Side-chain swaps in an antibody Fv against Aspergillus translationally-controlled tumor protein homolog

The target is the translationally-controlled tumor protein homolog from Aspergillus.

Target sequence: MIIYEDILTGDEIISDTFKLKEVDNVLFECDCRNITKKLNEDIQLDGANPSAEGGDEDAGGDADTVQVLDIVDNFRLQEYPKLEKDEYKKYIKSYMKKILKALEEKGAPKETIDEFKNNAQTGLKRILANYKNYDVFVGESFDGEAMQVLVDYREDGVTPYATFWKHGLKENKV

Starting Fv, numbered sequentially along each chain: VH: QVQLLESGAELARPGASVKLSCKASGYTRTFGYMQWVRQRPGQGLEWIGAIDAGKGTARYSQKFKGKATLTADTSSSTASMQLSSLASEDSAVYYCARQYAPIFYWGQGTSVTVSS VL: DIQMTQSPSSLSASLGGKVTITCKANQDIFGVLAWYQHKPGKGPRLLIYYASKLESGISSRFSGSGSGRDYSFSISNLEPEDAATYYCLQLYRRLRTFGGGTKLEIK

Backbone model:
Amino acid sequence: MIIYEDILTGDEIISDTFKLKEVDNVLFECDCRNITKKLNEDIQLDGANPSAEGGDEDAGGDADTVQVLDIVDNFRLQEYPKLEKDEYKKYIKSYMKKILKALEEKGAPKETIDEFKNNAQTGLKRILANYKNYDVFVGESFDGEAMQVLVDYREDGVTPYATFWKHGLKENKV
Amino acid sequence: QVQLLESGAELARPGASVKLSCKASGYTRTFGYMQWVRQRPGQGLEWIGAIDAGKGTARYSQKFKGKATLTADTSSSTASMQLSSLASEDSAVYYCARQYAPIFYWGQGTSVTVSS
Amino acid sequence: DIQMTQSPSSLSASLGGKVTITCKANQDIFGVLAWYQHKPGKGPRLLIYYASKLESGISSRFSGSGSGRDYSFSISNLEPEDAATYYCLQLYRRLRTFGGGTKLEIK
């Protein structure tokens, strides 16, 4: 199993247990699923009596549950305020410089560095064309200068998908 | 709501070390960045660092590299900070805080007094 | 790294009045900033997050605004319990930075 970590923070972002599709030689996409969790699932140990006796007037079964993306739950991603489009352009310029520096410091192959340099603007153009539709998540360290994971819905309106910068991820084989 | 149980006040001599602990209690998400902050008398809040309890990896402000060492024990839900080579400037109240999304949930603070 | 310049360092105000505190960052932080109240013997208390969003259970007498590098925090209808030190905290970068604090006294 390969866990992909943010090259800047070391946060776990995604793994190869999700079907990653390479896009424009610079992005990954994967389909996601919304899953339903009880609010105290990590602490369900204390939910000794989940059903009230005799009372089930309860449209509020939902009050004890939440919808969460499977990638958010699996990788402890955190919801992040979406930057305005012009702000995103400022962020991404700095981010791309940080990615290049990290690739060079880690001794990445020249082909990998060139792949990022040659395709980064194409990936950015794709993101900006769809920017209004994204929700934003970040890794567990909550660092807005690192990868901002972008989530939208497929054209069917029901399948969520996430977009990642390929070169902002490093592999950790486990 | 999350409650953080911090270790008690410490009195130490210059040059000694102390270890402060912070135990999470109550029901919470398992996500695990524990933040550490101090306040010296008459001074503002200073961010010391944070530890990822799941991985055991820590990061520090530049000022506290070599002064503070952060560790975590997930089996007891306890994060710890060791302060080494104590000097009078290290006399302060030290807080732990649990990060949950953009929000920090703070402990009440642990006083450390360094006197000769 | 990110420097947060908070002003003023202290102020006094009368019950029922209004005060405004500012923080300025040395780079854009895109509204990813919180405001905290801190009283001796207690942990800091979150009032405002993401520059302008009121935390659950916090009085609407507290408000925040700003964007880019410049942020403001206000308390209206001052009450005796508002006497505290107030801090901004930038949360845009994982190396967090507090403002210098503002000590508020109520006359």
């Amino acid at each position: 199993m390969i866990i992909y970590e943010d090259i800047l923070t070391g946060d776990e972002i995604i793994s190869d247990t999700f079907k990653l599709k390479e896009v424009d030689n610079v992005l990954f996409e994967c389909d996601c699923r919304n899953i339903t969790k009880k609010l105290n699932e990590d602490i369900q140990l204390d939910g000794a009596n989940p059903s009230a006796e005799g009372g089930d007037e309860d449209a509020g079964g939902d009050a004890d549950t939440v919808q969460v993306l499977d990638i958010v739950d699996n990788f402890r991603l955190q919801e992040y305020p979406k930057l305005e489009k012009d702000e995103y352009k400022k962020y991404i310029k700095s981010y791309m410089k940080k990615i290049l520096k990290a690739l060079e410091e880690k001794g990445a192959p020249k082909e990998t560095i060139d792949e990022f340099k040659n395709n980064a603007q194409t990936g950015l153009k794709r993101i900006l064309a769809n920017y209004k539709n994204y929700d934003v998540f970040v890794g567990e360290s909550f660092d807005g200068e690192a990868m901002q994971v972008l989530v939208d819905y497929r054209e069917d309106g029901v399948t969520p998908y996430a977009t990642f910068w390929k070169h902002g991820l490093k592999e950790n084989k486990v | 709501q999350v409650q953080l149980l911090e270790s008690g006040a410490e009195l130490a001599r210059p040059g000694a070390s102390v270890k402060l602990s912070c135990k999470a209690s109550g029901y919470t998400r398992t996500f695990g960045y524990m933040q550490w902050v101090r306040q010296r008398p008459g001074q503002g809040l200073e961010w010391i660092g944070a530890i990822d309890a799941g991985k055991g990896t820590a990061r520090y402000s530049q000022k506290f590299k070599g002064k503070a060492t952060l560790t975590a024990d997930t089996s007891s839900s306890t994060a710890s900070m060791q302060l080494s080579s104590l000097a009078s400037e290290d006399s302060a109240v030290y807080y732990c805080a649990r990060q949950y999304a953009p929000i920090f949930y703070w402990g009440q603070g642990t006083s450390v007094t360094v006197s000769s | 790294d990110i420097q947060m310049t908070q002003s003023p360092s202290s102020l006094s105000a009368s019950l029922g009045g209004k005060v405004t505190i500012t923080c300025k960052a040395n780079q854009d932080i895109f509204g990813v900033l919180a405001w905290y109240q801190h009283k001796p013997g207690k942990g800091p208390r979150l009032l405002i997050y993401y520059a302008s969003k009121l935390e659950s259970g916090i009085s609407s007498r507290f408000s925040g605004s700003g964007s880019g590098r410049d942020y403001s925090f206000s308390i209206s209808n001052l009450e005796p319990e508002d006497a505290a030190t107030y801090y901004c905290l930038q949360l845009y970068r994982r190396l967090r930075t507090f403002g210098g604090g503002t000590k508020l006294e109520i006359k």

All structures and binding effects described here are computed predictions, and none has been measured.

The first variant combines light-chain Leu91→Gly and Arg94→Gly in CDR-L3. Leu91 rests against target Phe142, while Arg94 lies along target Thr9, Ser141 and Asp143 and forms a salt bridge with that aspartate. The variant scores far below the starting design, which stays as the reference, the best design so far and the base for each new variant. No reliable bound arrangement is predicted. Two glycines remove side-chain contacts and probably loosen the loop, though their separate effects are unknown.

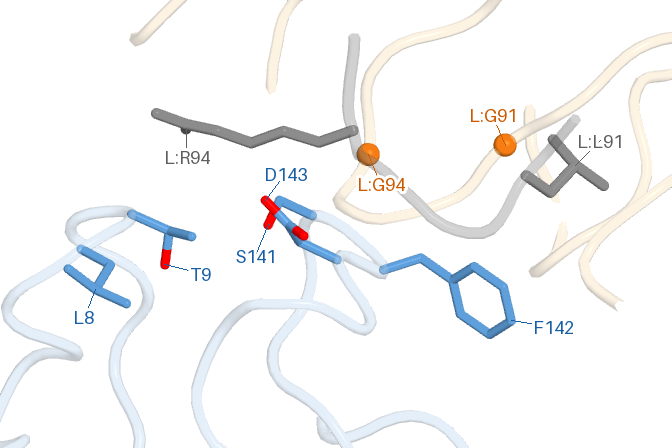
Light-chain Leu91→Gly and Arg94→Gly overlaid on the reference pose near target Thr9, Ser141, Phe142 and Asp143, with old side chains gray, new ones orange and target residues blue. Throughout, dashed lines are the polar contacts of just the one model drawn; only those that persist from model to model count as bonds in the text.

Next is light-chain Tyr92→Phe, also in CDR-L3. The tyrosine sits against target Gly144 and Glu145, and its backbone hydrogen-bonds to the backbone of Gly144. This swap scores below the reference. Phenylalanine keeps all of those contacts, so they do not explain the drop. The missing hydroxyl may matter for solvation or loop shape.

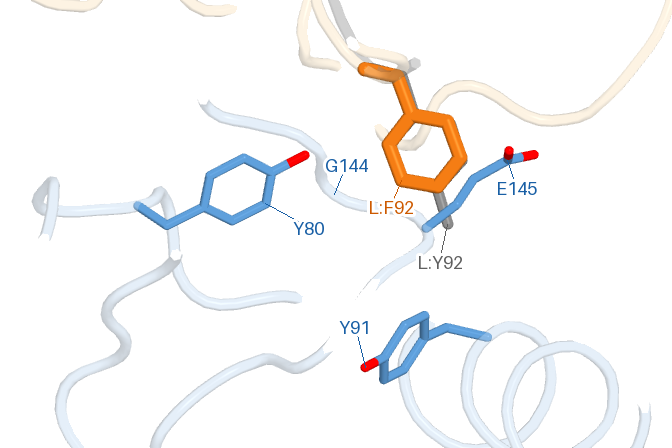
Light-chain Tyr92→Phe with target Tyr80, Tyr91, Gly144 and Glu145.

Heavy-chain Lys55→Thr in CDR-H2 comes paired with light-chain Phe30→Tyr in CDR-L1. Lys55 makes a salt bridge with target Glu5 and a hydrogen bond to the backbone of target Gly10, and Phe30 leans on target Leu83 and Glu87. The pair scores far below the reference, and the model cannot place the Fv with confidence. Threonine is uncharged and probably too short to replace the lysine, while tyrosine may push a hydroxyl into a snug contact. Either could be responsible.

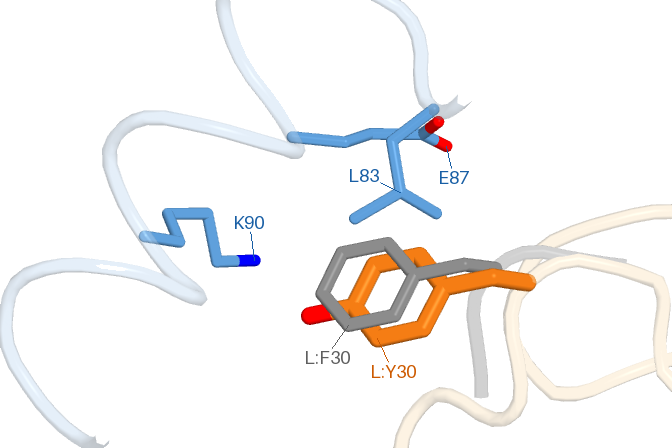
Light-chain Phe30→Tyr beside target Leu83, Glu87 and Lys90.

Another variant joins heavy-chain Tyr27→His in CDR-H1 with light-chain Arg96→Tyr in CDR-L3. Tyr27 has no consistent contact with the target, whereas Arg96 hydrogen-bonds to the backbone of target Ser141 and Phe142. The result scores far below the reference and yields no dependable complex. Suspicion falls on the arginine swap, since a guanidinium group is well suited to donating hydrogen bonds to backbone carbonyls, but the histidine could also disturb its own loop.

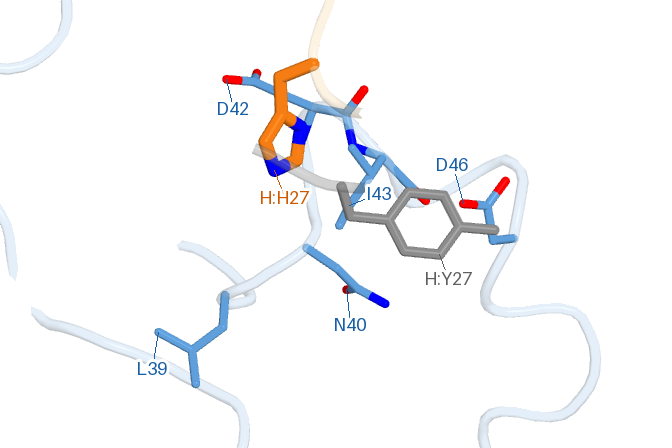
Heavy-chain Tyr27→His overlaid on the reference pose near target Asn40, Asp42 and Ile43.

Light-chain Arg94→Ser changes the CDR-L3 residue that touches target Thr9 and Ser141 and pairs with target Asp143. It scores above the reference and is carried forward. Ser94 sits against Asp143 and hydrogen-bonds to it through both backbone and side chain. A short polar residue seems to hold this carboxylate more neatly than a long, flexible one, even at the price of a salt bridge.

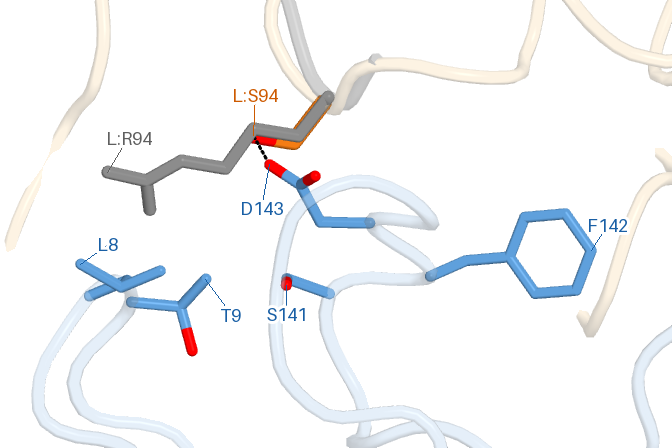
Light-chain Arg94→Ser with target Thr9, Ser141, Phe142 and Asp143.

On that background come heavy-chain Phe31→Lys in CDR-H1 and light-chain Arg96→His. Phe31 has no stable target partner, and Arg96 bonds to the backbone of target Ser141 and Phe142. Together they score far below the reference. His96 only grazes Phe142, and Lys31 lies against target Arg76, bringing positive charges together. Some packing appears elsewhere, including heavy-chain Arg29 against target Asp42, but it apparently cannot offset the lost hydrogen bonds and possible repulsion.

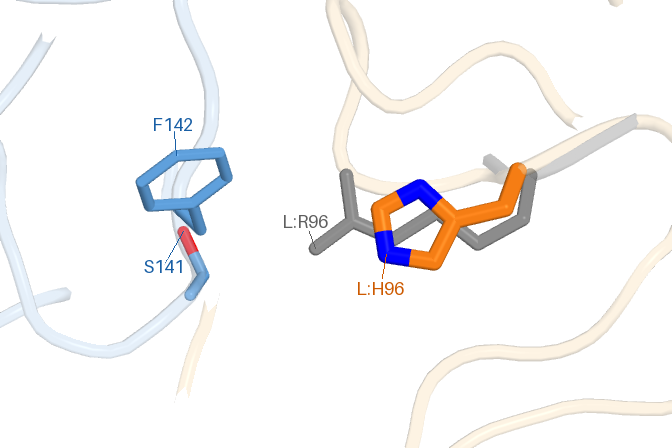
Light-chain Arg96→His next to target Ser141 and Phe142.

The next variant carries heavy-chain Lys55→Glu and, in CDR-H3, heavy-chain Pro102→Phe. Lys55 engages target Glu5 and Gly10, and Pro102 lies against target Phe142. It scores below the reference. Glu55 now faces the like charge of Glu5. Phe102 still meets Phe142, but the Fv shifts and light-chain Tyr50 loses its contact with that ring. The charge reversal is a likely cost, and the bulkier loop residue may contribute to the movement.

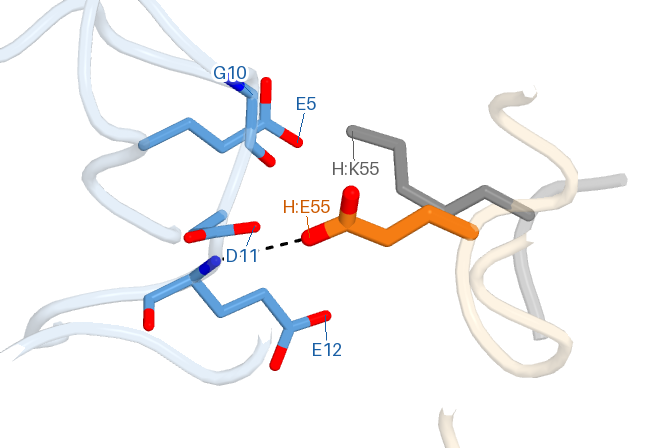
Heavy-chain Lys55→Glu near target Glu5, Gly10, Asp11 and Glu12.

Heavy-chain Pro102→Asp is then combined with light-chain Ser94→Tyr. The proline contacts target Phe142, and the serine hydrogen-bonds to target Asp143. This combination scores far below the reference, with no trustworthy binding geometry. Plausibly, aspartate brings an unwelcome charge to a hydrophobic ring, while tyrosine cannot reproduce serine's close hydrogen bonding.

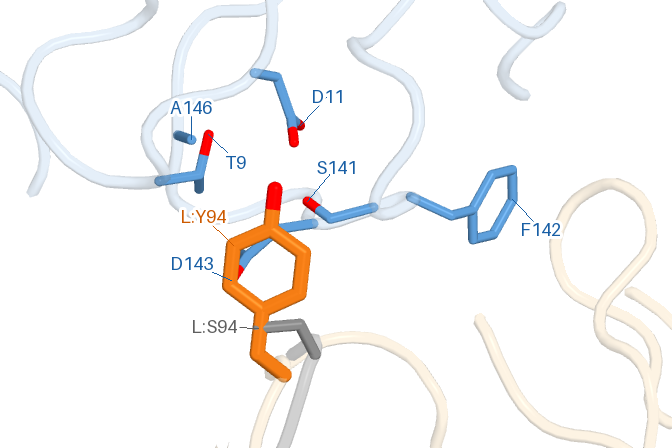
Light-chain Ser94→Tyr overlaid on the reference pose near target Thr9, Ser141, Phe142 and Asp143.

Heavy-chain Gly32→Val in CDR-H1 accompanies light-chain Phe30→Ile. Gly32 just brushes target Glu140, while Phe30 in the current reference spans target Leu83, Glu87 and Lys90. The variant scores far below the reference, and its placement on the target is uncertain. Valine may crowd a spot that only glycine fits, or branched isoleucine may fail to cover the surface that a flat ring does.

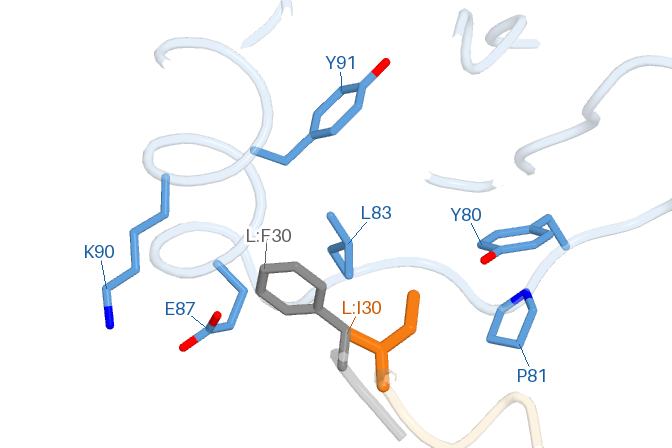
Light-chain Phe30→Ile among target Leu83, Glu87, Lys90 and Tyr91.

Two light-chain swaps follow, Glu55→Tyr in CDR-L2 and Arg96→Phe. Glu55 makes no lasting target contact, and Arg96 holds the backbone of target Ser141 and Phe142. They score below the reference. Tyr55 finds no steady partner either. Phe96 packs against Phe142 but cannot donate side-chain hydrogen bonds, and light-chain Ser94 loses its backbone bond to target Asp143. Histidine, tyrosine and phenylalanine at light-chain position 96 have all accompanied a drop, which suggests that the arginine's bonds matter, although each came with a second swap.

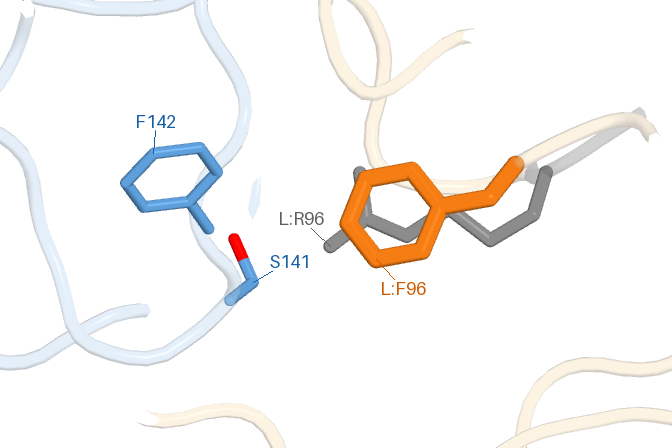
Light-chain Arg96→Phe beside target Ser141 and Phe142.

Heavy-chain Gly54→Arg in CDR-H2 and light-chain Glu55→Phe both replace residues with no regular target contact. This variant scores above the reference and takes its place. Arg54 lies against target Arg76 despite their like charges, and Phe55 lightly touches target Asp46. Arginines can stack, and an extra positive charge may suit the acidic surroundings, which include target Glu140. Removing a carboxylate near Asp46 could also help, so neither swap can take sole credit.

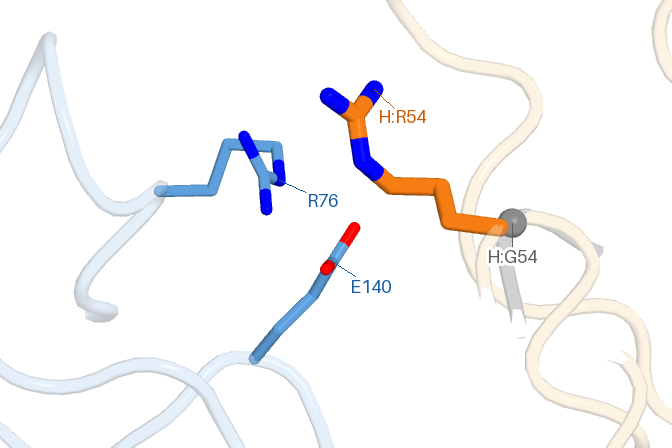
Heavy-chain Gly54→Arg with target Arg76 and Glu140.

Heavy-chain Tyr105→Leu in CDR-H3 is tried alongside light-chain Tyr92→Phe. Tyr105 skims target Asp46, and Tyr92 contacts target Gly144 and Glu145. The pair scores far below the reference. Leu105 settles against target Ile43, and Phe92 retains the tyrosine's contacts. Heavy-chain Ala101 trades its backbone hydrogen bond to target Gln78 for packing on Gln78 and target Phe142, while heavy-chain Gln99 gains a bond to the backbone of target Glu140. Tyr92→Phe was unfavorable alone, and the rearranged CDR-H3 contacts may add to that cost.

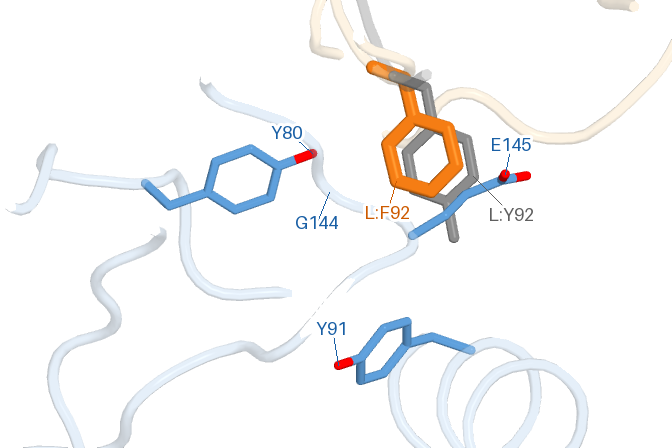
Light-chain Tyr92→Phe near target Tyr80, Tyr91, Gly144 and Glu145.

Light-chain Phe30→Lys is a single swap of the ring that covers target Leu83, Glu87 and Lys90. It scores far below the reference, and no convincing complex emerges. Lysine could in principle pair with Glu87, but it would also approach Lys90 and give up the aromatic surface. Together with the tyrosine and isoleucine variants, this points to a patch that prefers a flat, nonpolar ring.

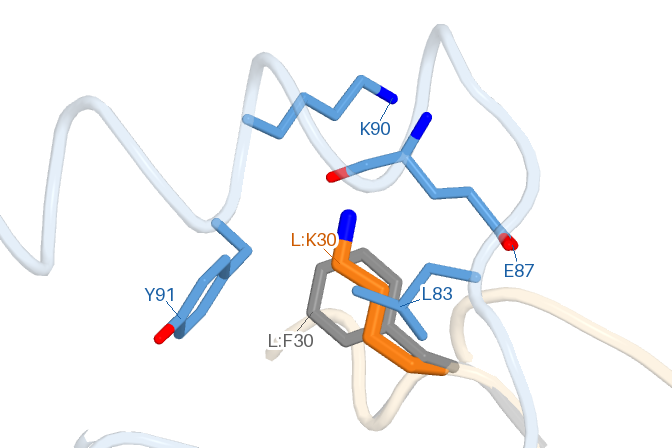
Light-chain Phe30→Lys overlaid on the reference pose with target Leu83, Glu87, Lys90 and Tyr91.

Heavy-chain Arg59→Lys alters a CDR-H2 residue that hydrogen-bonds to the backbone of target Thr9. It scores about level with the reference, which keeps its arginine. Lys59 loses the bond and makes only glancing contact with target Thr9 and Ser141. That bond seems to contribute little, at least while the positive charge remains.

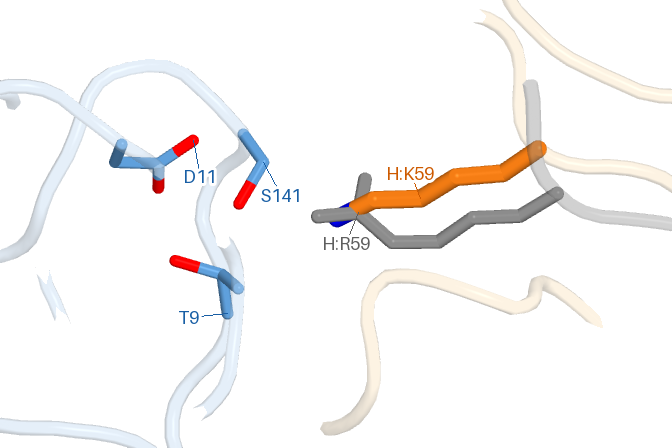
Heavy-chain Arg59→Lys near target Thr9, Asp11 and Ser141.

In CDR-L2, light-chain Tyr50→Phe changes a ring resting on target Pro81 and Phe142. The variant scores below the reference. Phe50 keeps both partners, so the local contacts offer no explanation. Farther away, light-chain Ser94 loses its backbone bond to target Asp143, while the heavy chain gains contacts with target Arg76 and Glu140. The hydroxyl may subtly influence how the Fv is seated.

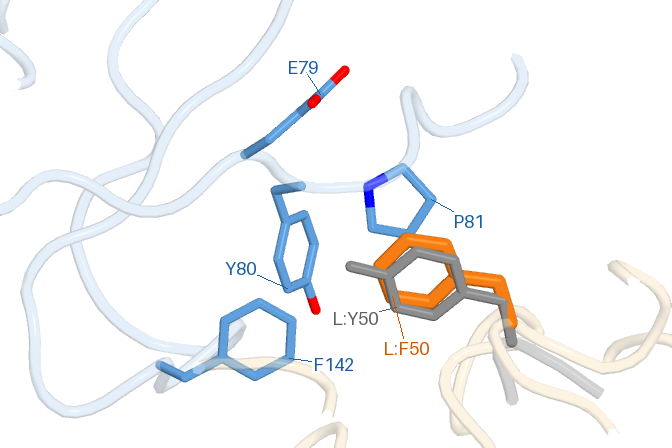
Light-chain Tyr50→Phe with target Glu79, Tyr80, Pro81 and Phe142.

Heavy-chain Pro102→Val and light-chain Tyr50→Ile both change residues bordering target Phe142, with Tyr50 also touching target Pro81. The combination scores far below the reference. Val102 still reaches Phe142, but Ile50 keeps only Pro81. The Fv moves, separating heavy-chain Arg54 from target Arg76 and breaking the salt bridge between light-chain Asp28 and target Lys90. A rigid proline and a broad aromatic ring around Phe142 may help set the orientation of the whole interface.

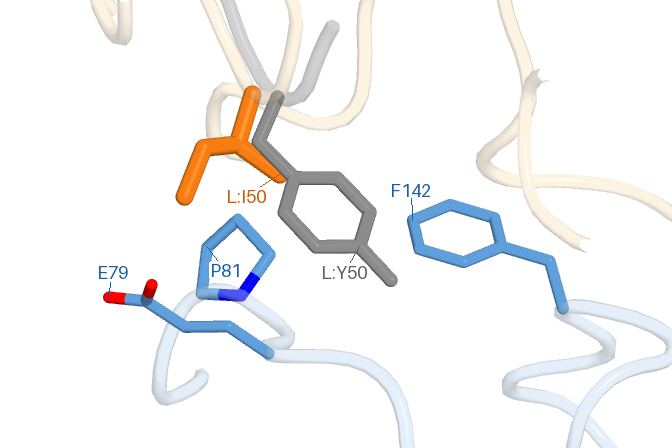
Light-chain Tyr50→Ile near target Glu79, Pro81 and Phe142, with the reference binder overlaid on the variant's pose.

Heavy-chain Ala101→Gly in CDR-H3 is paired with light-chain Val32→Ile in CDR-L1. The backbone of Ala101 hydrogen-bonds to target Gln78, and Val32 touches target Tyr80. The variant scores above the reference, and both swaps are kept. Gly101 preserves the bond, while Ile32 reaches target Pro81 as well as Tyr80. The extra carbon probably fills a small hydrophobic gap, though glycine may also help by relaxing its loop.

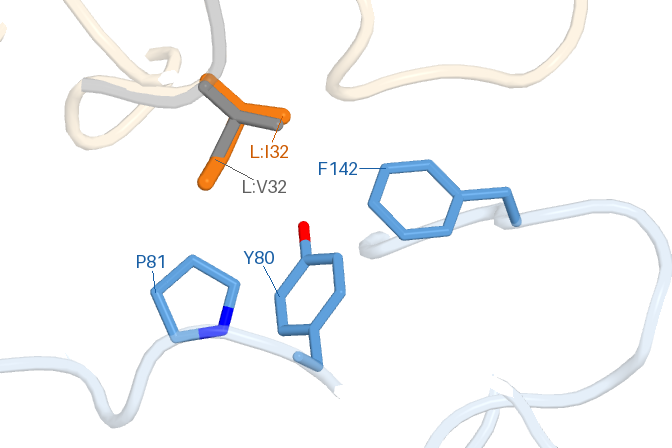
Light-chain Val32→Ile beside target Tyr80, Pro81 and Phe142.

That variant is the best design overall and scores far above the start. It carries heavy-chain Gly54→Arg and Ala101→Gly, plus light-chain Val32→Ile, Glu55→Phe and Arg94→Ser. In its confidently predicted interface, heavy-chain Arg54 also forms a salt bridge with target Glu140, and light-chain Phe55 rests against target Asp46.

Final Fv: VH: QVQLLESGAELARPGASVKLSCKASGYTRTFGYMQWVRQRPGQGLEWIGAIDARKGTARYSQKFKGKATLTADTSSSTASMQLSSLASEDSAVYYCARQYGPIFYWGQGTSVTVSS VL: DIQMTQSPSSLSASLGGKVTITCKANQDIFGILAWYQHKPGKGPRLLIYYASKLFSGISSRFSGSGSGRDYSFSISNLEPEDAATYYCLQLYRSLRTFGGGTKLEIK

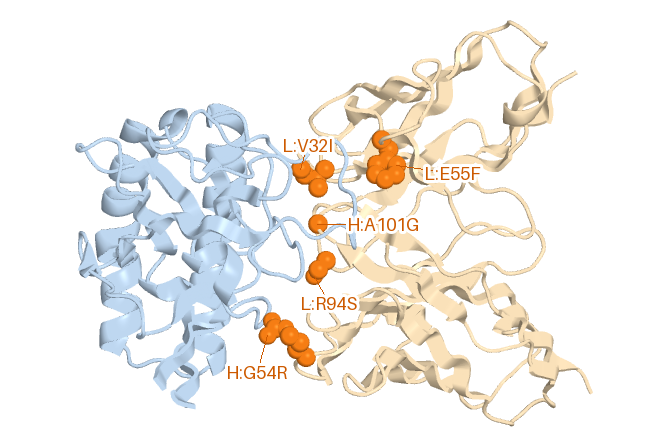
The whole final complex, with the target pale blue, the binder pale orange and side chains that differ from the start as orange spheres.

The predictions favor a binder that closely surrounds the target loop from Glu140 to Glu145. Target Phe142 is best flanked by heavy-chain Pro102 and light-chain Tyr50, with light-chain Arg96 donating hydrogen bonds to the backbone there. Target Asp143 suits a small hydrogen-bonding side chain such as light-chain Ser94, and target Gly144 and Glu145 are met by light-chain Tyr92, with light-chain Arg93 pairing with the glutamate.

On the target surface from Tyr80 to Tyr91, they favor nonpolar packing, with phenylalanine at light-chain position 30 and probably isoleucine at light-chain position 32. Positive side chains at heavy-chain positions 54 and 55 complement target Glu140 and Glu5, while heavy-chain position 101 needs only its backbone to engage target Gln78.

Predicted binding suffers when light-chain Phe30 becomes lysine or when light-chain Tyr50 or Tyr92 loses its hydroxyl. With less certainty, because the swaps came in pairs, the predictions also argue against a ring in place of light-chain Arg96, glycines at light-chain positions 91 and 94, replacing heavy-chain Pro102, and an acidic residue facing target Glu5.